The starting design was a 94-residue helical minibinder that sat with its third and fourth helices against a heavy-metal-associated domain-containing protein from Granulicella. All structures and changes in binding were predicted computationally, and none was confirmed by measurement.

Target sequence: MIRRKFLGLMTIVGAGGLASLKAAKALDTQNAAYKVTGFTCITCAVGLETVLQRKRGIVRVNATYPEAIATITYNPGLISEQTIIQTIKDLGFQAQAINRS

Starting design: SEVERAYRRVEREGSVEAFKELLSRLAEENEVEDENSMRFLRRVKRKALEVKEGRPGARRELRMQAHMVAMAFGLDEEERRMLDRGVEIFNAAQ

Modelled complex:
């Protein structure tokens, strides 16, 4: 039996154009920032980046420690802010949206 | 499978070397090669050394980081069970 994970990697043969990726990001992206509660070390931030970066619709993730700020660029047509927040909760943290006014 | 053989080595040896190999085989089985994932993997391997060295809290932190590995690498249920049990066997052996 062929594993599902193996079939997913058959798509990596081609060299994708950087311009196509930039265009997709520019057209359909939003930015969100969160104060994250529960980070105890830099590995928490690295793990959060790693988990989120692999989700479909996430373009870019940056998480800091000890500041505990997660900044995410995402495609709202592919992933919701609710899913991003739930993913952070599933890791064992809490996320508070950073708002001004 | 390569992951199952690595897991049985953890059962047999309970060593840092065996546990680090289990992590590597899980990454390989799931074709995880990107820079962020490799950086994260190195930090989890370092935490395992901290457990061997007796650092307070390291066992609990390793369990949390294994949970993150399962999510980050997209482990299936069987792989997750092997990782979870491997962590407990390794932690208990130190």
């Amino acid at each position: 039996m062929i594993r599902r994970k193996f079939l997913g990697l058959m798509t990596i043969v081609g060299a994708g154009g950087l311009a196509s990726l930039k265009a997709a990001k520019a057209l359909d992206t939003q930015n969100a920032a969160y104060k994250v509660t529960g980070f105890t070390c830099i590995t928490c931030a690295v793990g959060l980046e790693t988990v989120l970066q692999r989700k479909r619709g996430i373009v870019r993730v940056n998480a800091t420690y000890p500041e505990a700020i997660a900044t995410i660029t995402y495609n709202p047509g592919l992933i919701s802010e609710q899913t991003i927040i739930q993913t952070i909760k599933d890791l064992g943290f809490q996320a508070q949206a950073i708002n001004r006014s | 499978s390569e992951v199952e053989r690595a897991y049985r080595r953890v059962e047999r040896e309970g060593s840092v070397e065996a546990f680090k190999e289990l992590l590597s085989r899980l990454a390989e089985e799931n074709e995880v090669e990107d820079e962020n994932s490799m950086r994260f993997l190195r930090r989890v391997k370092r935490k395992a050394l901290e457990v061997k060295e007796g650092r307070p809290g390291a066992r609990r932190e390793l369990r949390m980081q294994a949970h993150m590995v399962a999510m980050a690498f997209g482990l299936d249920e069987e792989e997750r069970r092997m990782l979870d049990r491997g962590v407990e066997i390794f932690n208990a052996a130190q």

From binder helix 3, Phe40 lay across target Thr43, Val46, Gly47 and Thr50, with Arg39 and Arg43 alongside. From helix 4, Met68 and Met71 covered a largely nonpolar patch that included target Cys44, Val51, Leu91 and Phe93. Binder Asp34 and Arg39 formed salt bridges with target Arg54 and Glu49, respectively. Each mutant was built from the running best and compared with it, and all mutations were in the binder.

The first mutant combined V32E and D76W, both in loops. Val32 had grazed target Arg54, while Asp76 had no lasting contact. Predicted binding was much weaker. The mutant could not be placed reliably on the target, so the cause remained unclear.

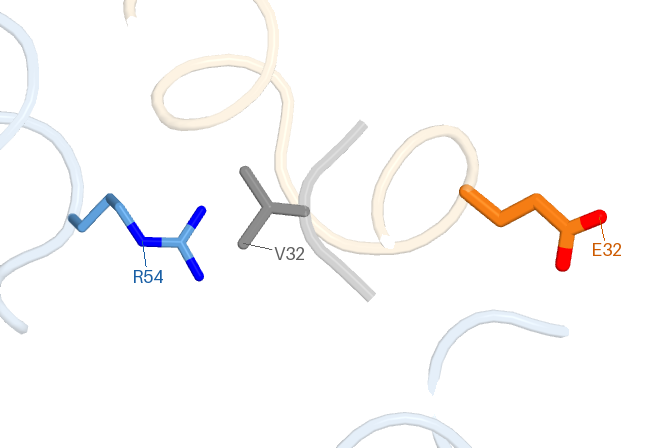
V32E near target Arg54, overlaid on the earlier pose, with the old side chain gray, the new one orange and target residues blue. Only one of the repeated predictions is pictured each time, with dashes for its possible hydrogen bonds; the discussion ignores those that don't recur across predictions.

Next came E31Y and H67Y. Glu31, in a loop, had no regular contact, whereas His67 on helix 4 hydrogen-bonded to the backbone of target Asp90 and rested on Leu91. The modelled interaction got much weaker, and no dependable pose emerged. The longer tyrosine may have been unable to reproduce the histidine's hydrogen bond.

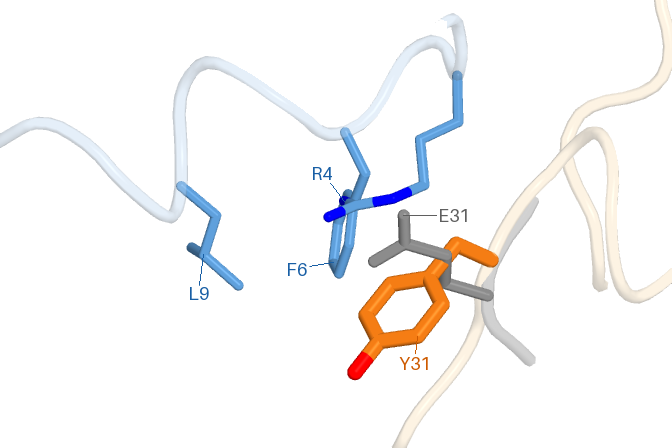
E31Y with target Arg4, Phe6 and Leu9.

E31M changed the same loop position, together with N36V on helix 3, where Asn36 had brushed target Thr50 and Gln53. This mutant was predicted to bind more weakly. Met31 found no partner and Val36 leaned on Thr50. A short, nonpolar branch may suit this polar edge poorly.

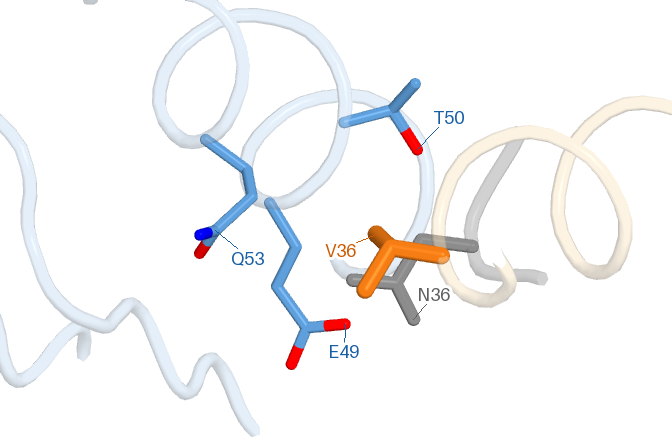
N36V with target Glu49, Thr50 and Gln53.

N36K replaced that lightly engaged asparagine alongside G74W, at a loop glycine with no persistent contact. The modelled interaction got stronger, and the mutant became the running best. Lys36 lay along target Glu49, Thr50 and Gln53 and formed a salt bridge with Glu49, while Trp74 rested against Arg54. Lysine's reach and charge plausibly suited the site, though either mutation could have supplied the gain.

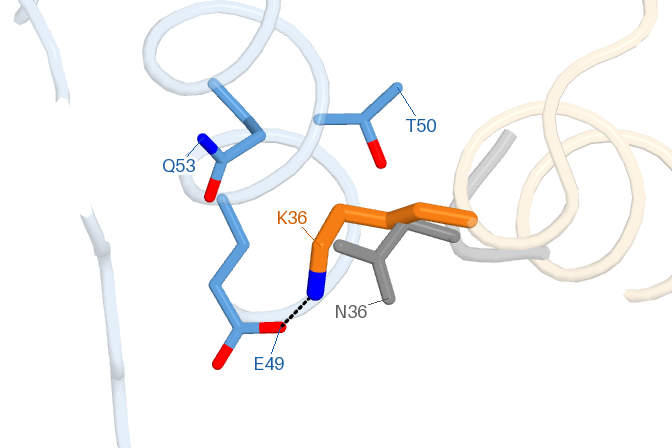
N36K with target Glu49, Thr50 and Gln53.

N30E altered a helix 2 residue with no stable contact, and M64K replaced a helix 4 methionine lying against target Cys44 and Phe93. Binding was predicted to weaken sharply. The pose was uncertain, but a charge on that nonpolar patch would probably be costly.

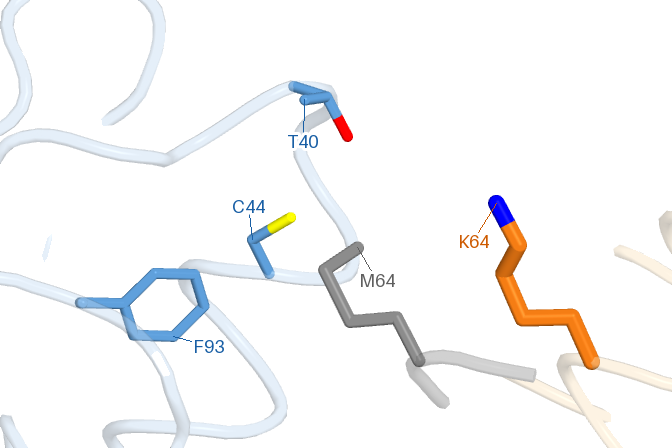
M64K overlaid on the earlier pose, with target Thr40, Cys44 and Phe93.

V32I lengthened the loop residue that skimmed target Arg54, and Q65H replaced a helix 4 glutamine resting on target Thr43. The pair was predicted to bind more tightly and was carried forward. Both new residues kept the old contacts, but hydrogen bonds appeared from binder Ser37 to target Arg54 and from binder Glu61 to target Thr40. The benefit may therefore have come from a small adjustment in fit.

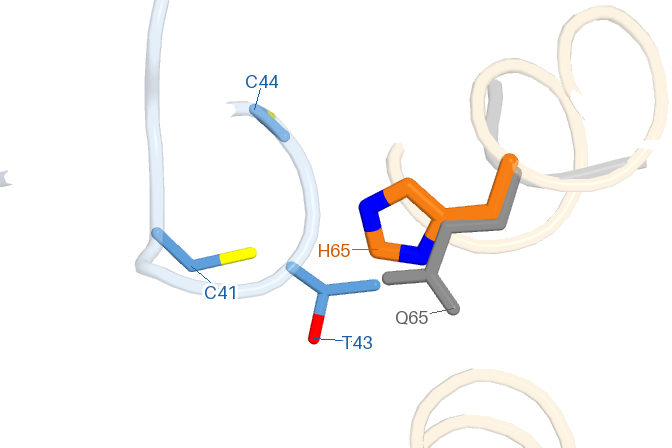
Q65H with target Cys41, Thr43 and Cys44.

F40L and E61K followed. Phe40 had spanned the target helix from Thr43 to Thr50, and Glu61 on helix 4 had touched target Cys41 as well as bonding to Thr40. Weaker binding was predicted. Leu40 no longer reached Thr43, and Lys61 only brushed Thr40. Binder Lys36 and Ala72 gained contacts with Thr50, but the Ser37 hydrogen bond and Met64's contact with Phe93 were lost. Reduced coverage and lost hydrogen bonds could both have contributed.

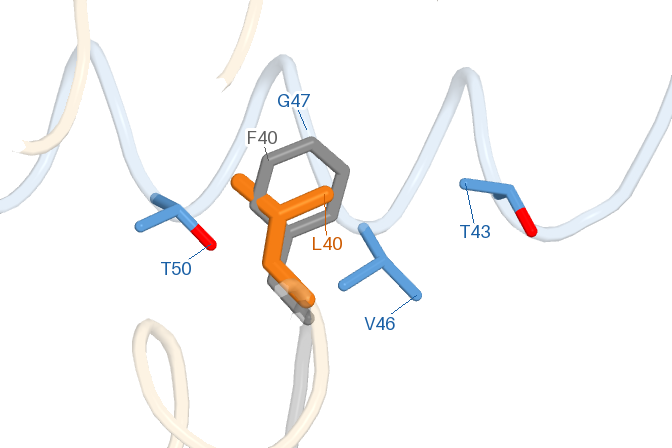
F40L with target Thr43, Val46, Gly47 and Thr50.

S37N and K47Y both fell on helix 3, where Ser37 bonded to target Arg54 and Lys47 just reached target Cys41. The modelled interaction became far weaker. With no trustworthy pose, crowding by either larger residue was only a possibility.

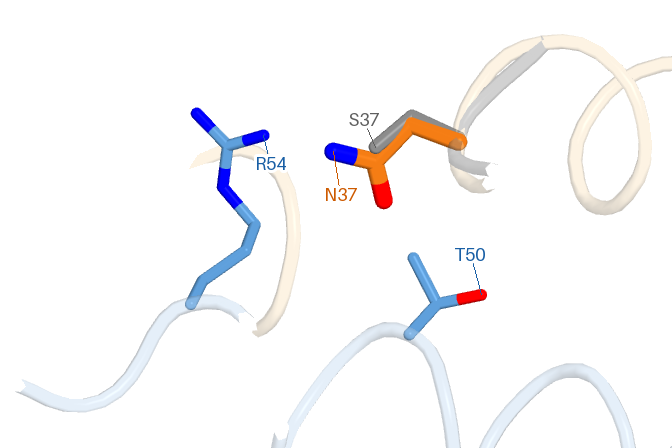
S37N overlaid on the earlier pose, with target Thr50 and Arg54.

K47R kept the charge near target Cys41, while M64Q made polar the side chain that touched target Phe93. The mutant was predicted to bind much more weakly. Arg47 gained a hydrogen bond to Thr43, Gln64 still met Phe93, and binder Met68 picked up Leu48, although the Ser37 bond disappeared. As with lysine, a polar group at position 64 may have been a poor match for the aromatic ring.

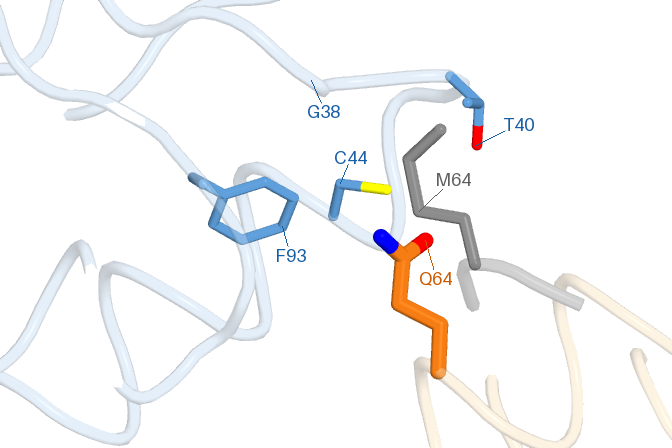
M64Q with target Gly38, Thr40, Cys44 and Phe93.

R39K and K47E changed peripheral residues of helix 3. By this stage Arg39 only grazed target Val46 and Glu49, as Lys47 did Cys41. The modelled interaction got weaker. Neither replacement held a contact, and the Ser37 bond was lost while binder His65 gained Cys44. These small shifts offered no clear explanation.

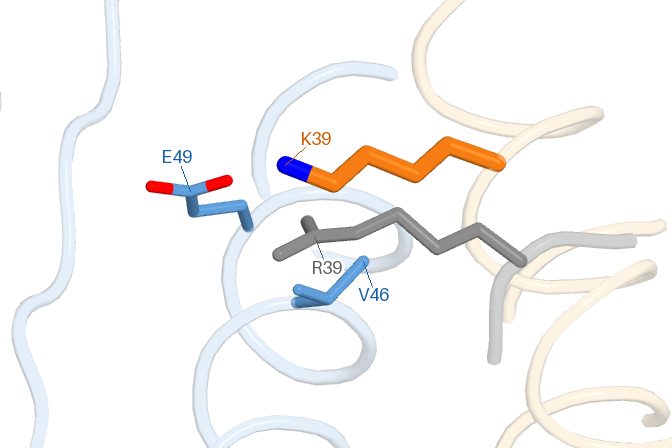
R39K with target Val46 and Glu49.

R43A and K47A truncated Arg43, which lay over target Ile42, Thr43 and Val46, and Lys47, at the fringe of Cys41. Predicted binding fell steeply. Ala43 retained only Thr43 and Ala47 had no lasting contact, suggesting that the nonpolar target residues Ile42 and Val46 had lost useful cover.

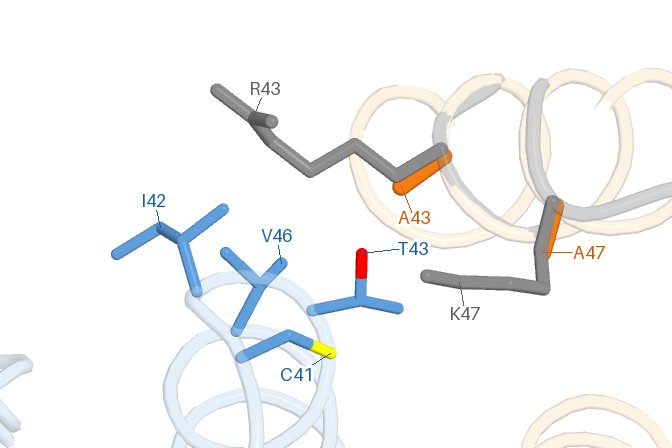
R43A and K47A with target Cys41, Ile42, Thr43 and Val46.

F40Y and M64Y put tyrosines in place of the phenylalanine over target Gly47 and the methionine against target Phe93. Much weaker binding was predicted, and the mutant had no well-defined placement. The added hydroxyls or bulk may have been hard to accommodate.

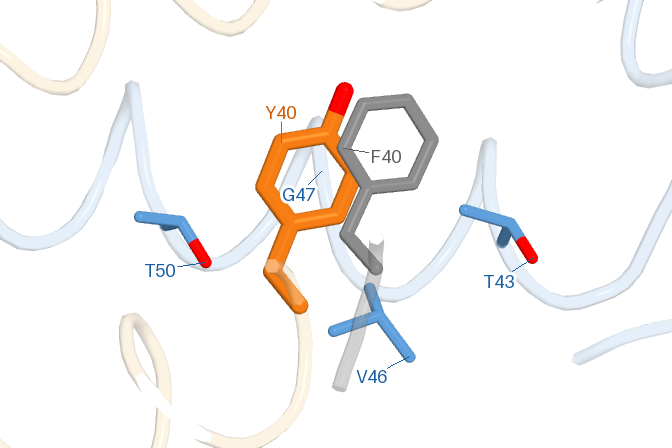
F40Y with target Thr43, Val46, Gly47 and Thr50.

F40A removed the ring from the target helix, and E61P removed the carboxylate beside target Thr40 and Cys41. The modelled interaction weakened greatly, leaving the pose unresolved. Alanine would be expected to leave a gap, and proline, which lacks a backbone NH, could have disturbed helix 4.

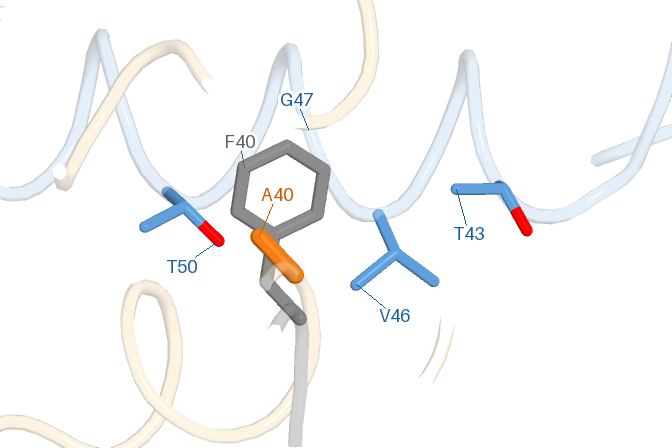
F40A overlaid on the earlier pose, with target Thr43, Val46, Gly47 and Thr50.

F40Y and E61S revisited these positions, over target Gly47 and beside target Thr40. This mutant was predicted to bind far more weakly. Tyr40 kept the phenylalanine's contacts, but Ser61 disengaged, the Ser37 bond was lost, and target Cys44 traded binder Met68 for His65. New salt bridges from binder Asp76 and Glu79 to target Lys5 did not compensate. Serine was probably too short, although a penalty for the tyrosine hydroxyl could not be excluded.

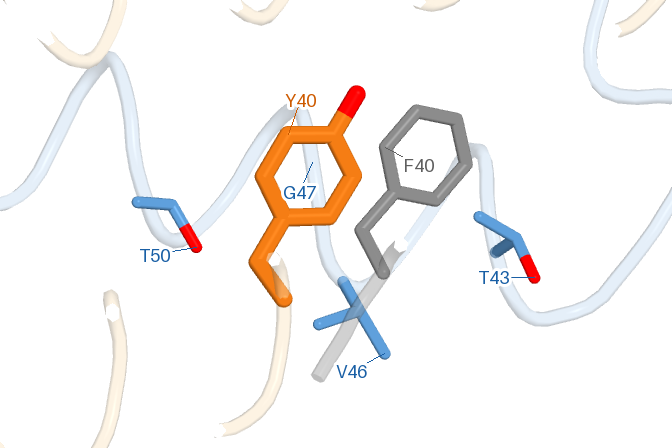
F40Y with target Thr43, Val46, Gly47 and Thr50.

I32Y and S37N enlarged residues near target Arg54, which Ile32 skimmed and Ser37 hydrogen-bonded. A large loss of binding was predicted. No reliable pose was available to show whether they crowded the arginine.

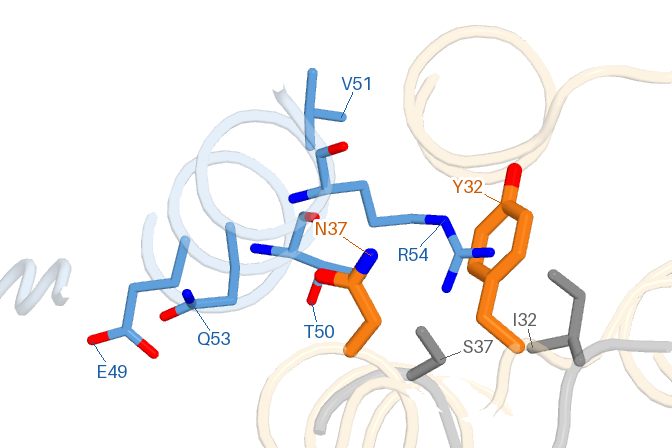
S37N and I32Y overlaid on the earlier pose, with target Glu49, Thr50, Val51, Gln53 and Arg54.

S37N, at the serine bonded to target Arg54, was then paired with K47L at the edge of target Cys41. The modelled interaction was much weaker, again without a settled pose. The recurrence cast suspicion on Asn37, although it was never tested alone.

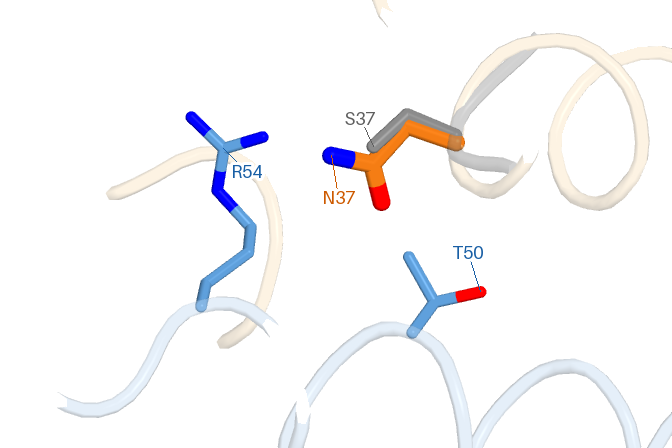
S37N overlaid on the earlier pose, with target Thr50 and Arg54.

R39A and F40L shortened neighbors on helix 3, the arginine that brushed target Val46 and Glu49 and the ring that stretched from Thr43 to Thr50. The pair was predicted to bind much more weakly. Ala39 had no regular contact, and Leu40 met only Gly47 and Thr50. Binder Glu61 lost its hydrogen bond, Met68 left Gly47 and Ala72 left Val51, suggesting that the loosening had spread to helix 4.

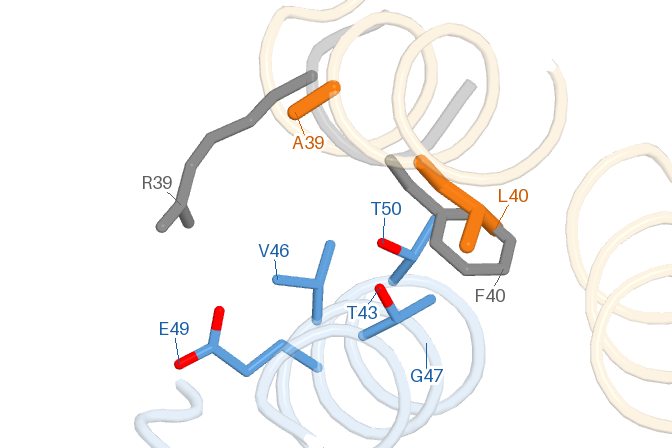
F40L and R39A with target Thr43, Val46, Gly47, Glu49 and Thr50.

R43L replaced the arginine over target Ile42, Thr43 and Val46, and W74E replaced the loop tryptophan against target Arg54. The mutant was predicted to bind more tightly and became the running best. Leu43 kept Thr43 and Val46, while Glu74 only grazed Arg54. The Ser37 bond and Ala72's contact with Val51 were lost, so added contacts did not explain the gain. Leucine may have covered Val46, as alanine had not, without bringing a charge, and glutamate may have complemented Arg54 electrostatically.

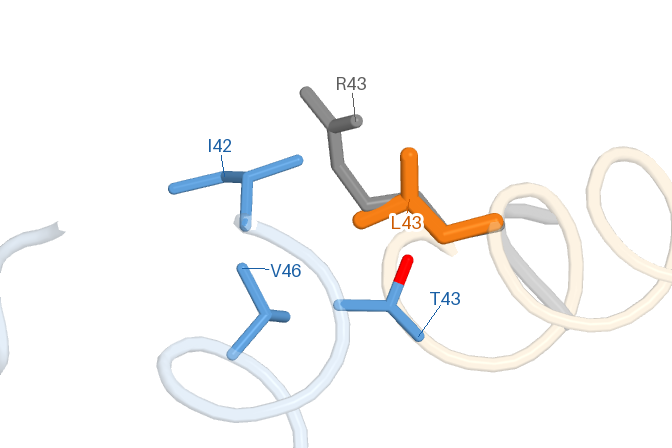
R43L with target Ile42, Thr43 and Val46.

That mutant was the best design overall. It differed from the start by V32I, N36K, R43L, Q65H and G74E, had a confidently modelled interface, and was predicted to bind much more tightly than the starting design.

Final design: SEVERAYRRVEREGSVEAFKELLSRLAEENEIEDEKSMRFLRLVKRKALEVKEGRPGARRELRMHAHMVAMAFELDEEERRMLDRGVEIFNAAQ

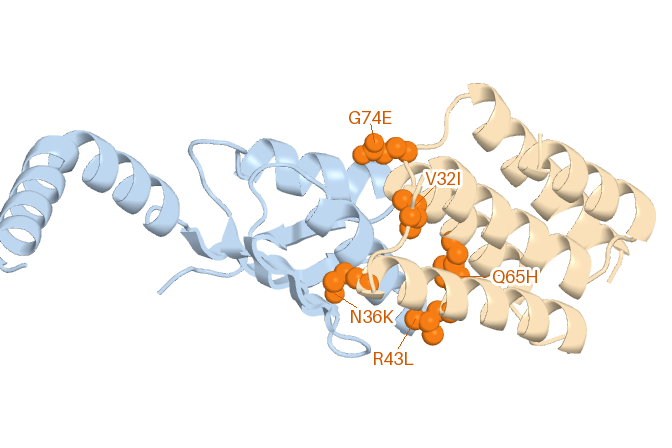
The whole final complex, with the target pale blue, the binder pale orange and side chains that differ from the start as orange spheres.

Taken together, the predictions favored a nonpolar center covering the target helix around Gly47 and the adjoining Leu91 and Phe93. Binder Phe40 lay over Gly47, where the absence of a side chain leaves room for a ring, with Leu43 on Thr43 and Val46. Met64 and Met68 covered Cys44 and Phe93, and Met71 covered Val51 and Leu91. Around this center, the favored design supplied matched polar groups: Lys36 for target Glu49, Asp34 and the Ala72 backbone for Arg54, Glu61 for Thr40, and His67 for the Asp90 backbone, with His65 against Thr43. Neither a tryptophan at position 74 nor the Ser37 hydrogen bond was required.

The predictions disfavored mutants that shrank Phe40 or added a hydroxyl to it, put lysine, glutamine or tyrosine at position 64, or cut position 43 to alanine. The same held for those carrying Asn37 or replacing Lys47, Glu61 or His67. Because mutations always came in pairs, these preferences were inferences, best supported where a pattern recurred with different partners.